The target is the bacterial RNA polymerase sigma factor RpoD.

Target sequence: MIENPVDYTTRIVLREQLDEVLDTLTDREENVLRLRFGLDDGKMRTLEDVGKVFNVTRERIRQIEAKALRKLRQPSRSKPLRDFIED

Starting nanobody, numbered sequentially along the chain: QVQLVETGGGSVQAGDSLTLSCAASERISSFDFLGWYRQVPGKEREPVAALIKFFGVINYADSVEGRFTISRDNAKNTMYLRMSSLKPEDTAVYYCAASLILRSLDDLDYWGQGTQVTVSS

The two are predicted to dock like this:
């Protein structure tokens, strides 16, 4: 079943709050997450594709991604997101 | 401990539609990430479509945008990939994947065994 219209409205509000939370990361961490997960354009990319953008190895991108996600999971950084990602 | 089982794969002609199902042994509404991946022999497994609850988004690989749709039925504990306008380059083994806690797009907690999709010209 496709998500209902409320989810579209929630997604618009979440994008604004997502930008604020992502600003707490380093520029590289933020940019890696945006490209990897398609946060701006809805297009997910492979580790290799993102690595080409930043001229680093795919393993380096994997490490950056893992670190960035760990930082975002910390309660003080993830509080705005928690309102939208919890059941 | 969570088991994912893909069904719905098969051989079709270019332009056809096909819907894949992924049945889970546990409640899928609790997951940070639900998604579909595919792998062509000799290449890395790549993300196709994802329902990323952690970020509150539904995203697709560029190559399938506008043609594929991910969805879920929480009552049946099943997620779906509706594939339309199939092309020969969509031929691959398709895997469903899930994580309770999102740590990376490629290191997910649970994976299905895969189902083959073959698209002929």

All structures here are computed, and each outcome reflects a prediction model's score for the interface rather than a measurement.

## Trial 1: Phe55Leu and Val57Leu

With Phe55Leu and Val57Leu in CDR2, predicted affinity decreases, so the starting design remains the reference. Phe55 packs against the target's Leu18, Phe37, Leu39, Leu69 and Leu72, while Val57 touches the target's Arg11. The variant cannot be placed reliably. Leucine may be too small to span this hydrophobic patch as the ring does, though either edit could be responsible.

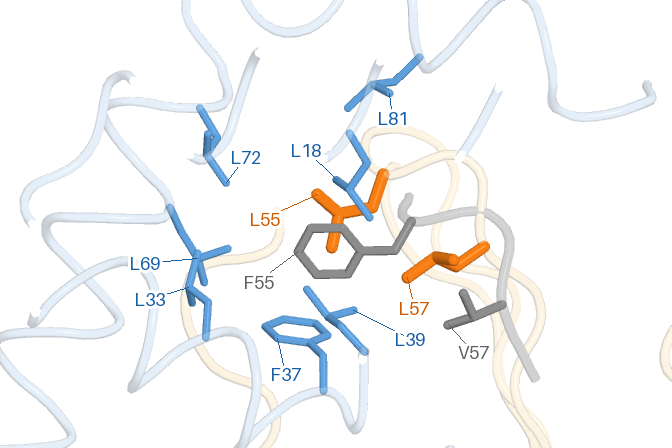
Phe55Leu and Val57Leu with target residues including Leu18, Phe37 and Leu69; in close-ups, old side chains are gray, new ones orange and the target's blue. Here and below, any dashes link polar atoms that lie close in one sampled model; only those that persist from model to model count as bonds in the text.

## Trial 2: Phe54Leu and Phe55Arg

Phe54Leu with Phe55Arg is predicted to impair binding severely, and the reference stands. Both CDR2 rings lie against the target's Leu69 and Leu72, and without them the model finds no convincing arrangement. Burying arginine's charge among leucines would be costly, and shrinking its neighbour probably adds to the loss.

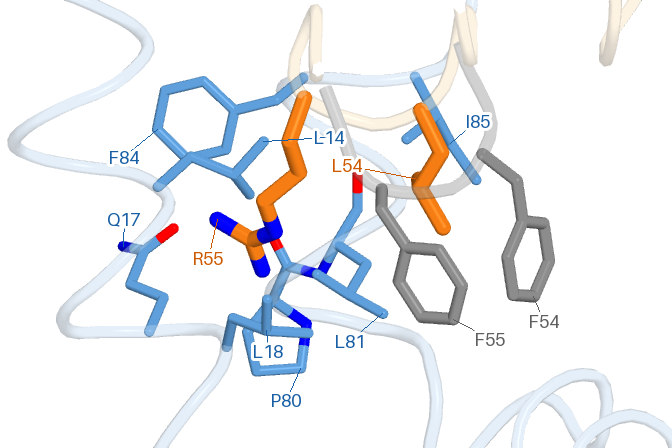
Phe54Leu and Phe55Arg laid onto the earlier design's pose, with target residues including Leu14, Leu18 and Leu81.

## Trial 3: Arg103Thr and Leu105Phe

The CDR3 variant with Arg103Thr and Leu105Phe is far superior by the score and becomes the reference. Leu105 packs on the target's Arg36 and Phe37, and its backbone hydrogen-bonds to the target's Glu65. Phe105 gives up that bond but keeps the packing and extends it to the target's Met44. Residue 103 only grazes the target in either form, though threonine removes a positive charge near the target's Arg73.

The nanobody shifts: its Val57, Ala61 and Leu102 gain packing on the target's Leu39, Met44 and Leu72, respectively, while losses include the salt bridge from its Glu44 to the target's Arg58. The broader ring is a plausible source of the gain, but the edits are not separated.

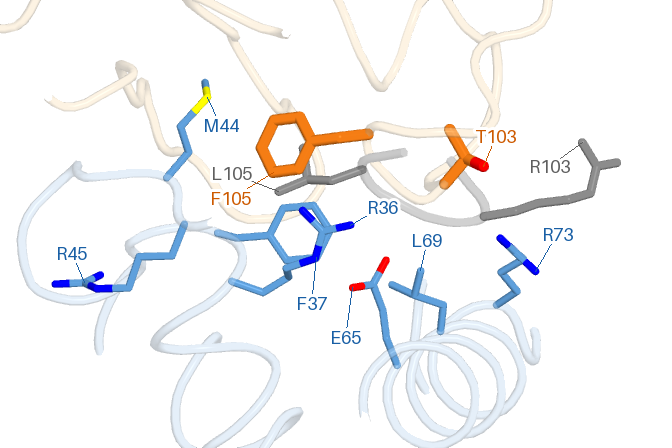
Leu105Phe and Arg103Thr with target residues including Arg36, Phe37, Met44 and Arg73.

## Trial 4: Ala50Ile and Thr103Leu

Ala50Ile with Thr103Leu underperforms heavily in silico and is dropped. In the reference, CDR2's Ala50 just brushes the target's Met44, and Thr103 sits at the edge of the target's Phe37, Leu69 and Arg73. The variant has no dependable pose. Larger hydrophobic side chains might crowd the binder's loops, but such light contacts do not explain the result.

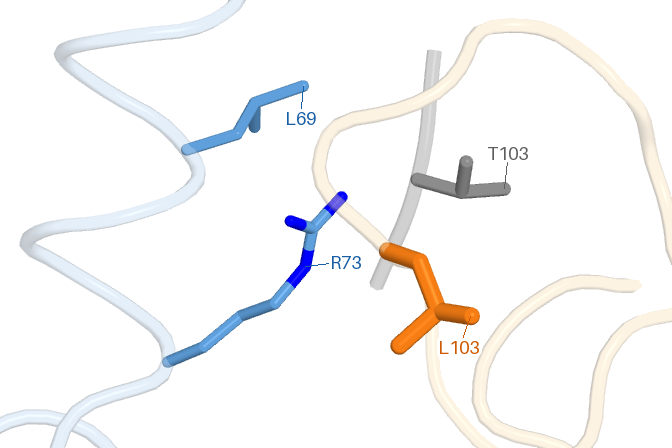
Thr103Leu laid onto the earlier design's pose, beside the target's Leu69 and Arg73.

## Trial 5: Phe54Val and Thr103Ile

Predicted affinity decreases sharply with Phe54Val and Thr103Ile, leaving the reference unchanged. Phe54 packs against the target's Leu72, Ser78, Leu81 and Arg82, a surface valine is probably too short to cover. The modelled complex is too uncertain to confirm this, and replacing the peripheral Thr103 with a hydrophobic residue may also contribute.

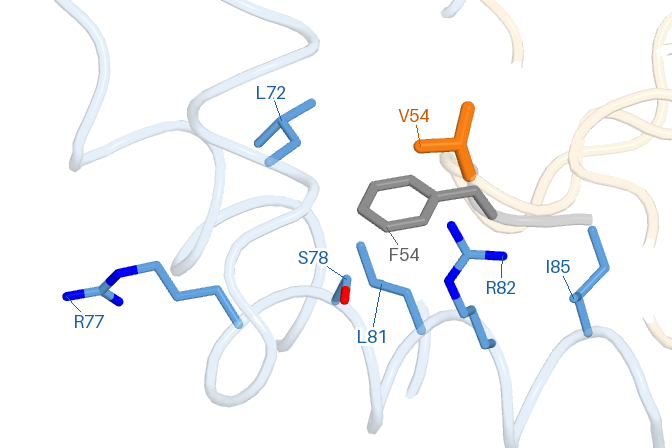
Phe54Val with target residues including Leu72, Ser78, Leu81 and Arg82.

## Trial 6: Lys53Leu and Ser104Tyr

Together, Lys53Leu and Ser104Tyr are far inferior by the score, and neither is kept. In CDR2, Leu53 retains lysine's contact with the target's Ile85 but not with Glu86. In CDR3, Ser104 hydrogen-bonds to the target's Arg36 and Glu65, whereas tyrosine merely packs on Arg62 and Glu65. Despite some new packing elsewhere, the binder's Tyr60 also loses its backbone hydrogen bond to the target's Met44. A bulky ring at a small polar site may unsettle the wider interface.

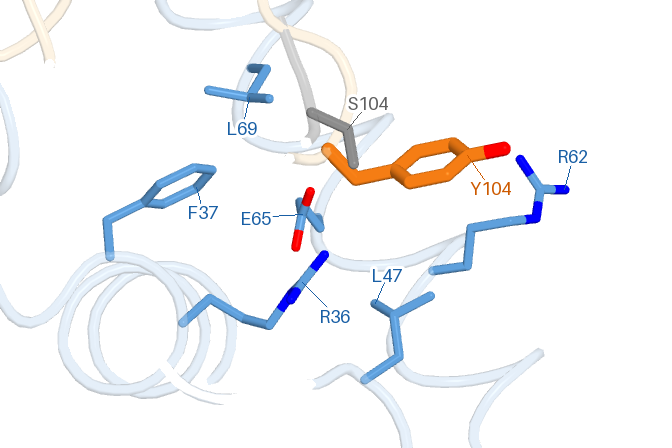
Ser104Tyr with target residues including Arg36, Arg62 and Glu65.

## Trial 7: Asp32Tyr and Ile58Tyr

The pair Asp32Tyr and Ile58Tyr is predicted to impair binding and is set aside. Asp32, in CDR1, has no persistent target contact, while tyrosine reaches the target's Ile85. In CDR2, Ile58 skims the target's Gly42, and Tyr58 adds only glancing contact with Glu3 and Asn4. No contact is lost, so the contacts leave the decline unexplained.

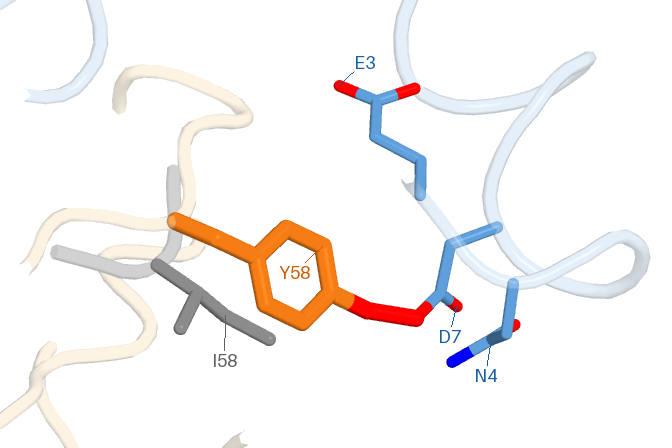
Ile58Tyr with the target's Glu3, Asn4 and Asp7.

## Trial 8: Asp32Glu and Phe105Leu

With Asp32Glu and Phe105Leu, predicted affinity decreases steeply, and the reference holds. The longer Glu32 forms salt bridges with the target's Arg73 and Arg82. Leu105 recovers its backbone bond to the target's Glu65 but no longer reaches Met44, and the binder's Ala61 and Leu102 lose packing as several starting contacts return. This partial reversal of trial 3, with Thr103 still present, suggests that the ring at 105 is worth more than the added salt bridges.

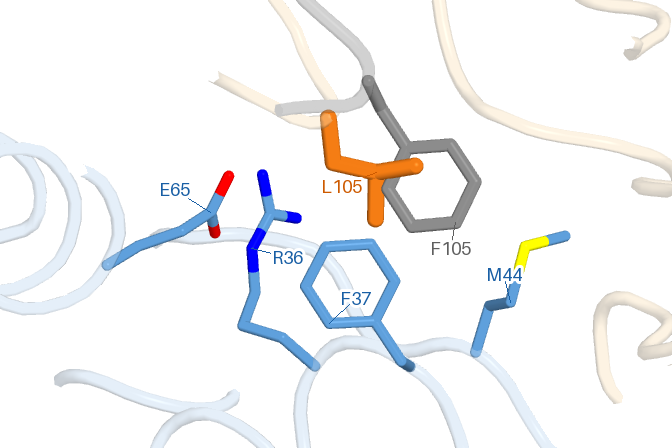
Phe105Leu with the target's Arg36, Phe37, Met44 and Glu65.

## Trial 9: Asp32Glu and Leu100Phe

The variant carrying Asp32Glu and Leu100Phe outperforms the reference in silico and replaces it. Neither position 32 nor CDR3 position 100 holds a consistent target contact before or after. The only addition is packing of the binder's Asn59 on the target's Phe37, so the contacts say little about the cause. Since Glu32 appears here too, the loss in trial 8 more likely comes from Phe105Leu.

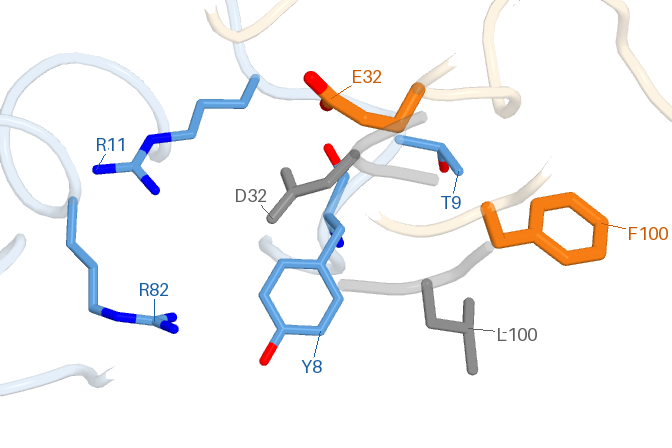
Asp32Glu and Leu100Phe with the target's Tyr8, Thr9, Arg11 and Arg82.

## Trial 10: Phe55Met and Ile58His

Phe55Met with Ile58His is inferior by the score and is not carried forward. Methionine preserves packing on the target's Leu18, Phe37 and Leu39 but loses Leu72, while the binder's Phe54 picks up Leu18. His58, like isoleucine, hardly meets the target's Gly42. A flexible hydrophobic chain seems to fill the site at 55 less completely than a flat ring.

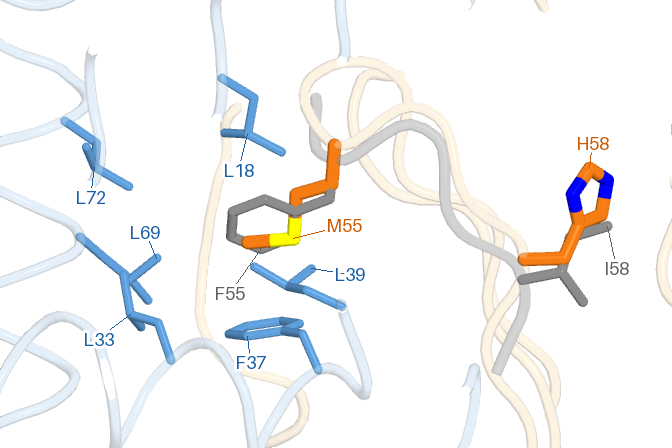
Phe55Met and Ile58His with target residues including Leu18, Phe37, Leu39 and Leu72.

## Trial 11: Phe54Tyr and Phe55Leu

Combining Phe54Tyr and Phe55Leu is predicted to impair binding greatly, so the reference stays. Tyr54 keeps the target's Leu72 but trades Val21 and Leu81 for Arg73. Leu55 holds only the target's Leu18, losing Phe37, Leu39 and Leu72. The pose moves, and the binder's Ser104 loses its hydrogen bond to the target's Arg36. A hydroxyl may suit this nonpolar surface poorly, and leucine again appears to underfill it.

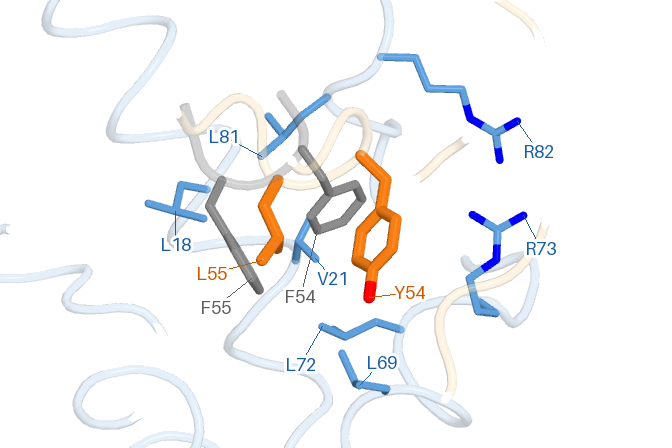
Phe54Tyr and Phe55Leu with target residues including Leu18, Val21, Leu72 and Arg73.

## Trial 12: Gly56Ile and Asp106Glu

Predicted affinity increases with Gly56Ile and Asp106Glu, making this variant the reference. Gly56 in CDR2 has no lasting target contact, whereas isoleucine packs on the target's Leu14 and Leu18. The neighbouring rings adjust: Phe54 exchanges the target's Val21 for Leu18, and Phe55 exchanges Leu18 for Leu33 and Leu69.

In CDR3, Glu106 keeps aspartate's salt bridge to the target's Arg36 and remains near the like-charged Glu65, while the binder's Ser104 loses its bond to Arg36. Wider hydrophobic coverage is the likelier benefit, although neither edit is tested alone.

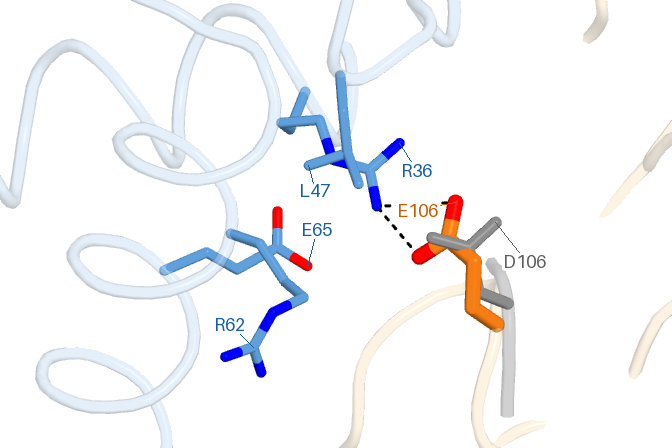
Asp106Glu with the target's Arg36, Leu47, Arg62 and Glu65.

## Trial 13: Ile52Tyr and Leu102Val

Ile52Tyr with Leu102Val underperforms by a wide margin in silico and is discarded. Tyr52 in CDR2 packs on the target's Phe37, just as isoleucine does. Val102 keeps the backbone hydrogen bond to the target's Arg73 but loses leucine's packing on Leu69 and Leu72. The shorter side chain probably leaves a gap, though tyrosine's bulk may also matter.

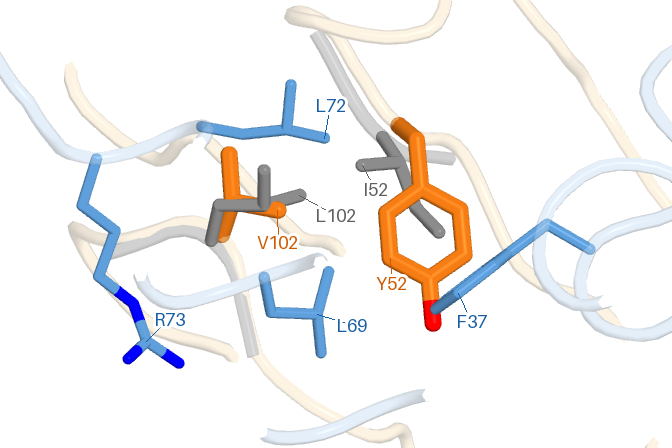
Leu102Val and Ile52Tyr with the target's Phe37, Leu69, Leu72 and Arg73.

## Trial 14: Glu32Arg and Phe54Leu

The design with Glu32Arg and Phe54Leu is far inferior by the score, and the reference is retained. In the current reference, Glu32 forms a salt bridge with the target's Arg82; arginine breaks it and only brushes Glu86. Phe54 packs on the target's Leu18, Leu72, Ser78 and Leu81, but leucine scarcely reaches Leu18. The binder's Phe55 and Ile56 also lose packing. Both the charge reversal and the smaller side chain plausibly contribute.

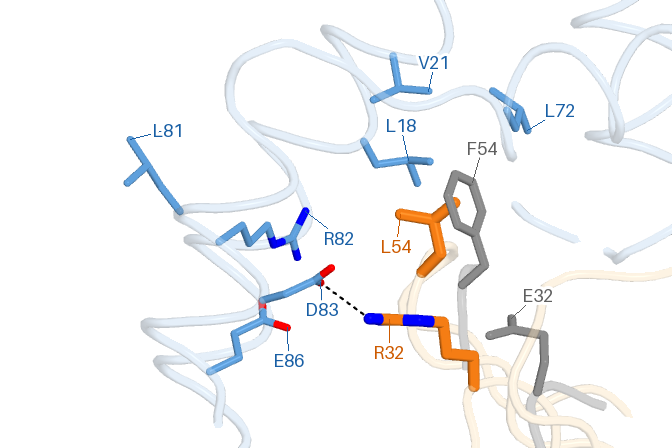
Phe54Leu and Glu32Arg with target residues including Leu18, Leu72, Arg82 and Glu86.

## Trial 15: Ile52Glu and Glu106Tyr

Ile52Glu and Glu106Tyr bring a large decrease in predicted affinity and are not adopted. Glu52 largely loses isoleucine's packing on the target's Phe37. Tyr106 packs on the target's Arg36 and Leu47 and removes the like-charge pairing with Glu65, but forfeits the salt bridge to Arg36. The binder's Asn59 and Ile101 lose packing too. A charge beside a hydrophobic ring and a missing ion pair could each be costly.

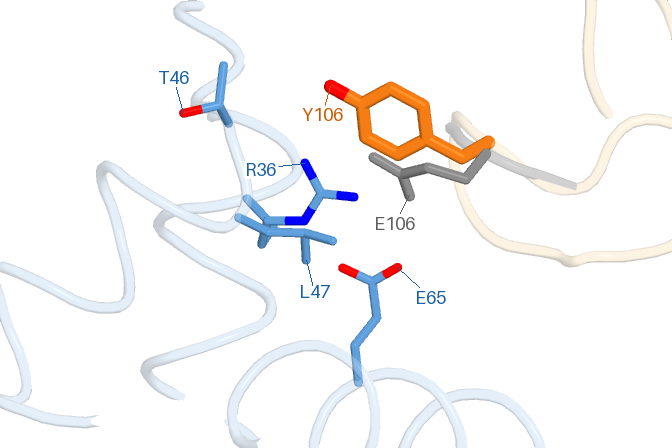
Glu106Tyr with the target's Arg36, Thr46, Leu47 and Glu65.

## Trial 16: Glu32Trp and Phe55Ile

Glu32Trp with Phe55Ile is predicted to impair binding markedly, and the reference is unchanged. No trustworthy pose emerges. Tryptophan cannot replace the salt bridge to the target's Arg82, and branched isoleucine probably cannot match the ring's spread across the target's Leu33, Phe37, Leu39, Leu69 and Leu72.

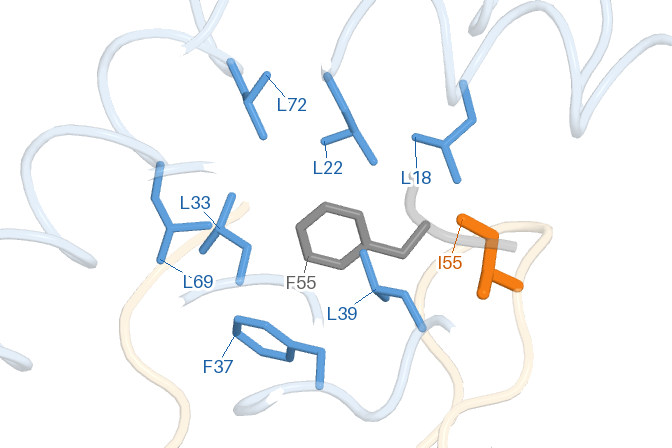
Phe55Ile laid onto the earlier design's pose, with target residues including Leu33, Phe37, Leu39 and Leu72.

## The final design

The best design comes from trial 12 and carries Asp32Glu, Gly56Ile, Leu100Phe, Arg103Thr, Leu105Phe and Asp106Glu. It is far superior to the start by the score, and its interface is modelled with confidence.

Final sequence: QVQLVETGGGSVQAGDSLTLSCAASERISSFEFLGWYRQVPGKEREPVAALIKFFIVINYADSVEGRFTISRDNAKNTMYLRMSSLKPEDTAVYYCAASFILTSFEDLDYWGQGTQVTVSS

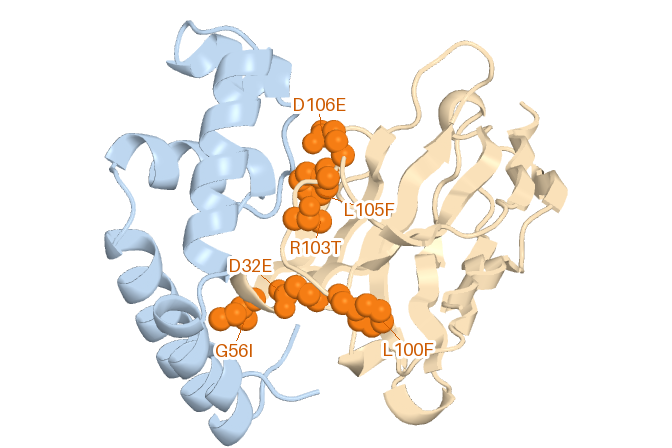
The whole final complex, with the target pale blue, the binder pale orange and side chains that differ from the start as orange spheres.

## What the predictions favor

The predictions favor broad hydrophobic coverage of the target's leucine-rich surface and Phe37. In CDR2, this means phenylalanine at both 54 and 55, flanked by isoleucine at 52 and 56. In CDR3, it means a leucine at 102 that reaches the target's Leu69 and Leu72, and a phenylalanine at 105 spanning its Arg36, Phe37 and Met44.

Around this core, the favored design pairs acidic binder residues with basic target residues: Glu32 with Arg82, Asp62 with Lys43 and Glu106 with Arg36. Its Asn59 and Tyr60 hydrogen-bond to the target's backbone at Phe37, Gly42 and Met44, although these positions are never varied.

Because all edits come in pairs, the lesson for any single position is an inference. The predictions most consistently disfavor replacing either CDR2 phenylalanine, even with another hydrophobic residue. They also argue against shortening 102 or 105, putting charge at 52 or 55, removing the acids at 32 and 106, and exchanging the small polar residues at 103 and 104 for bulkier ones.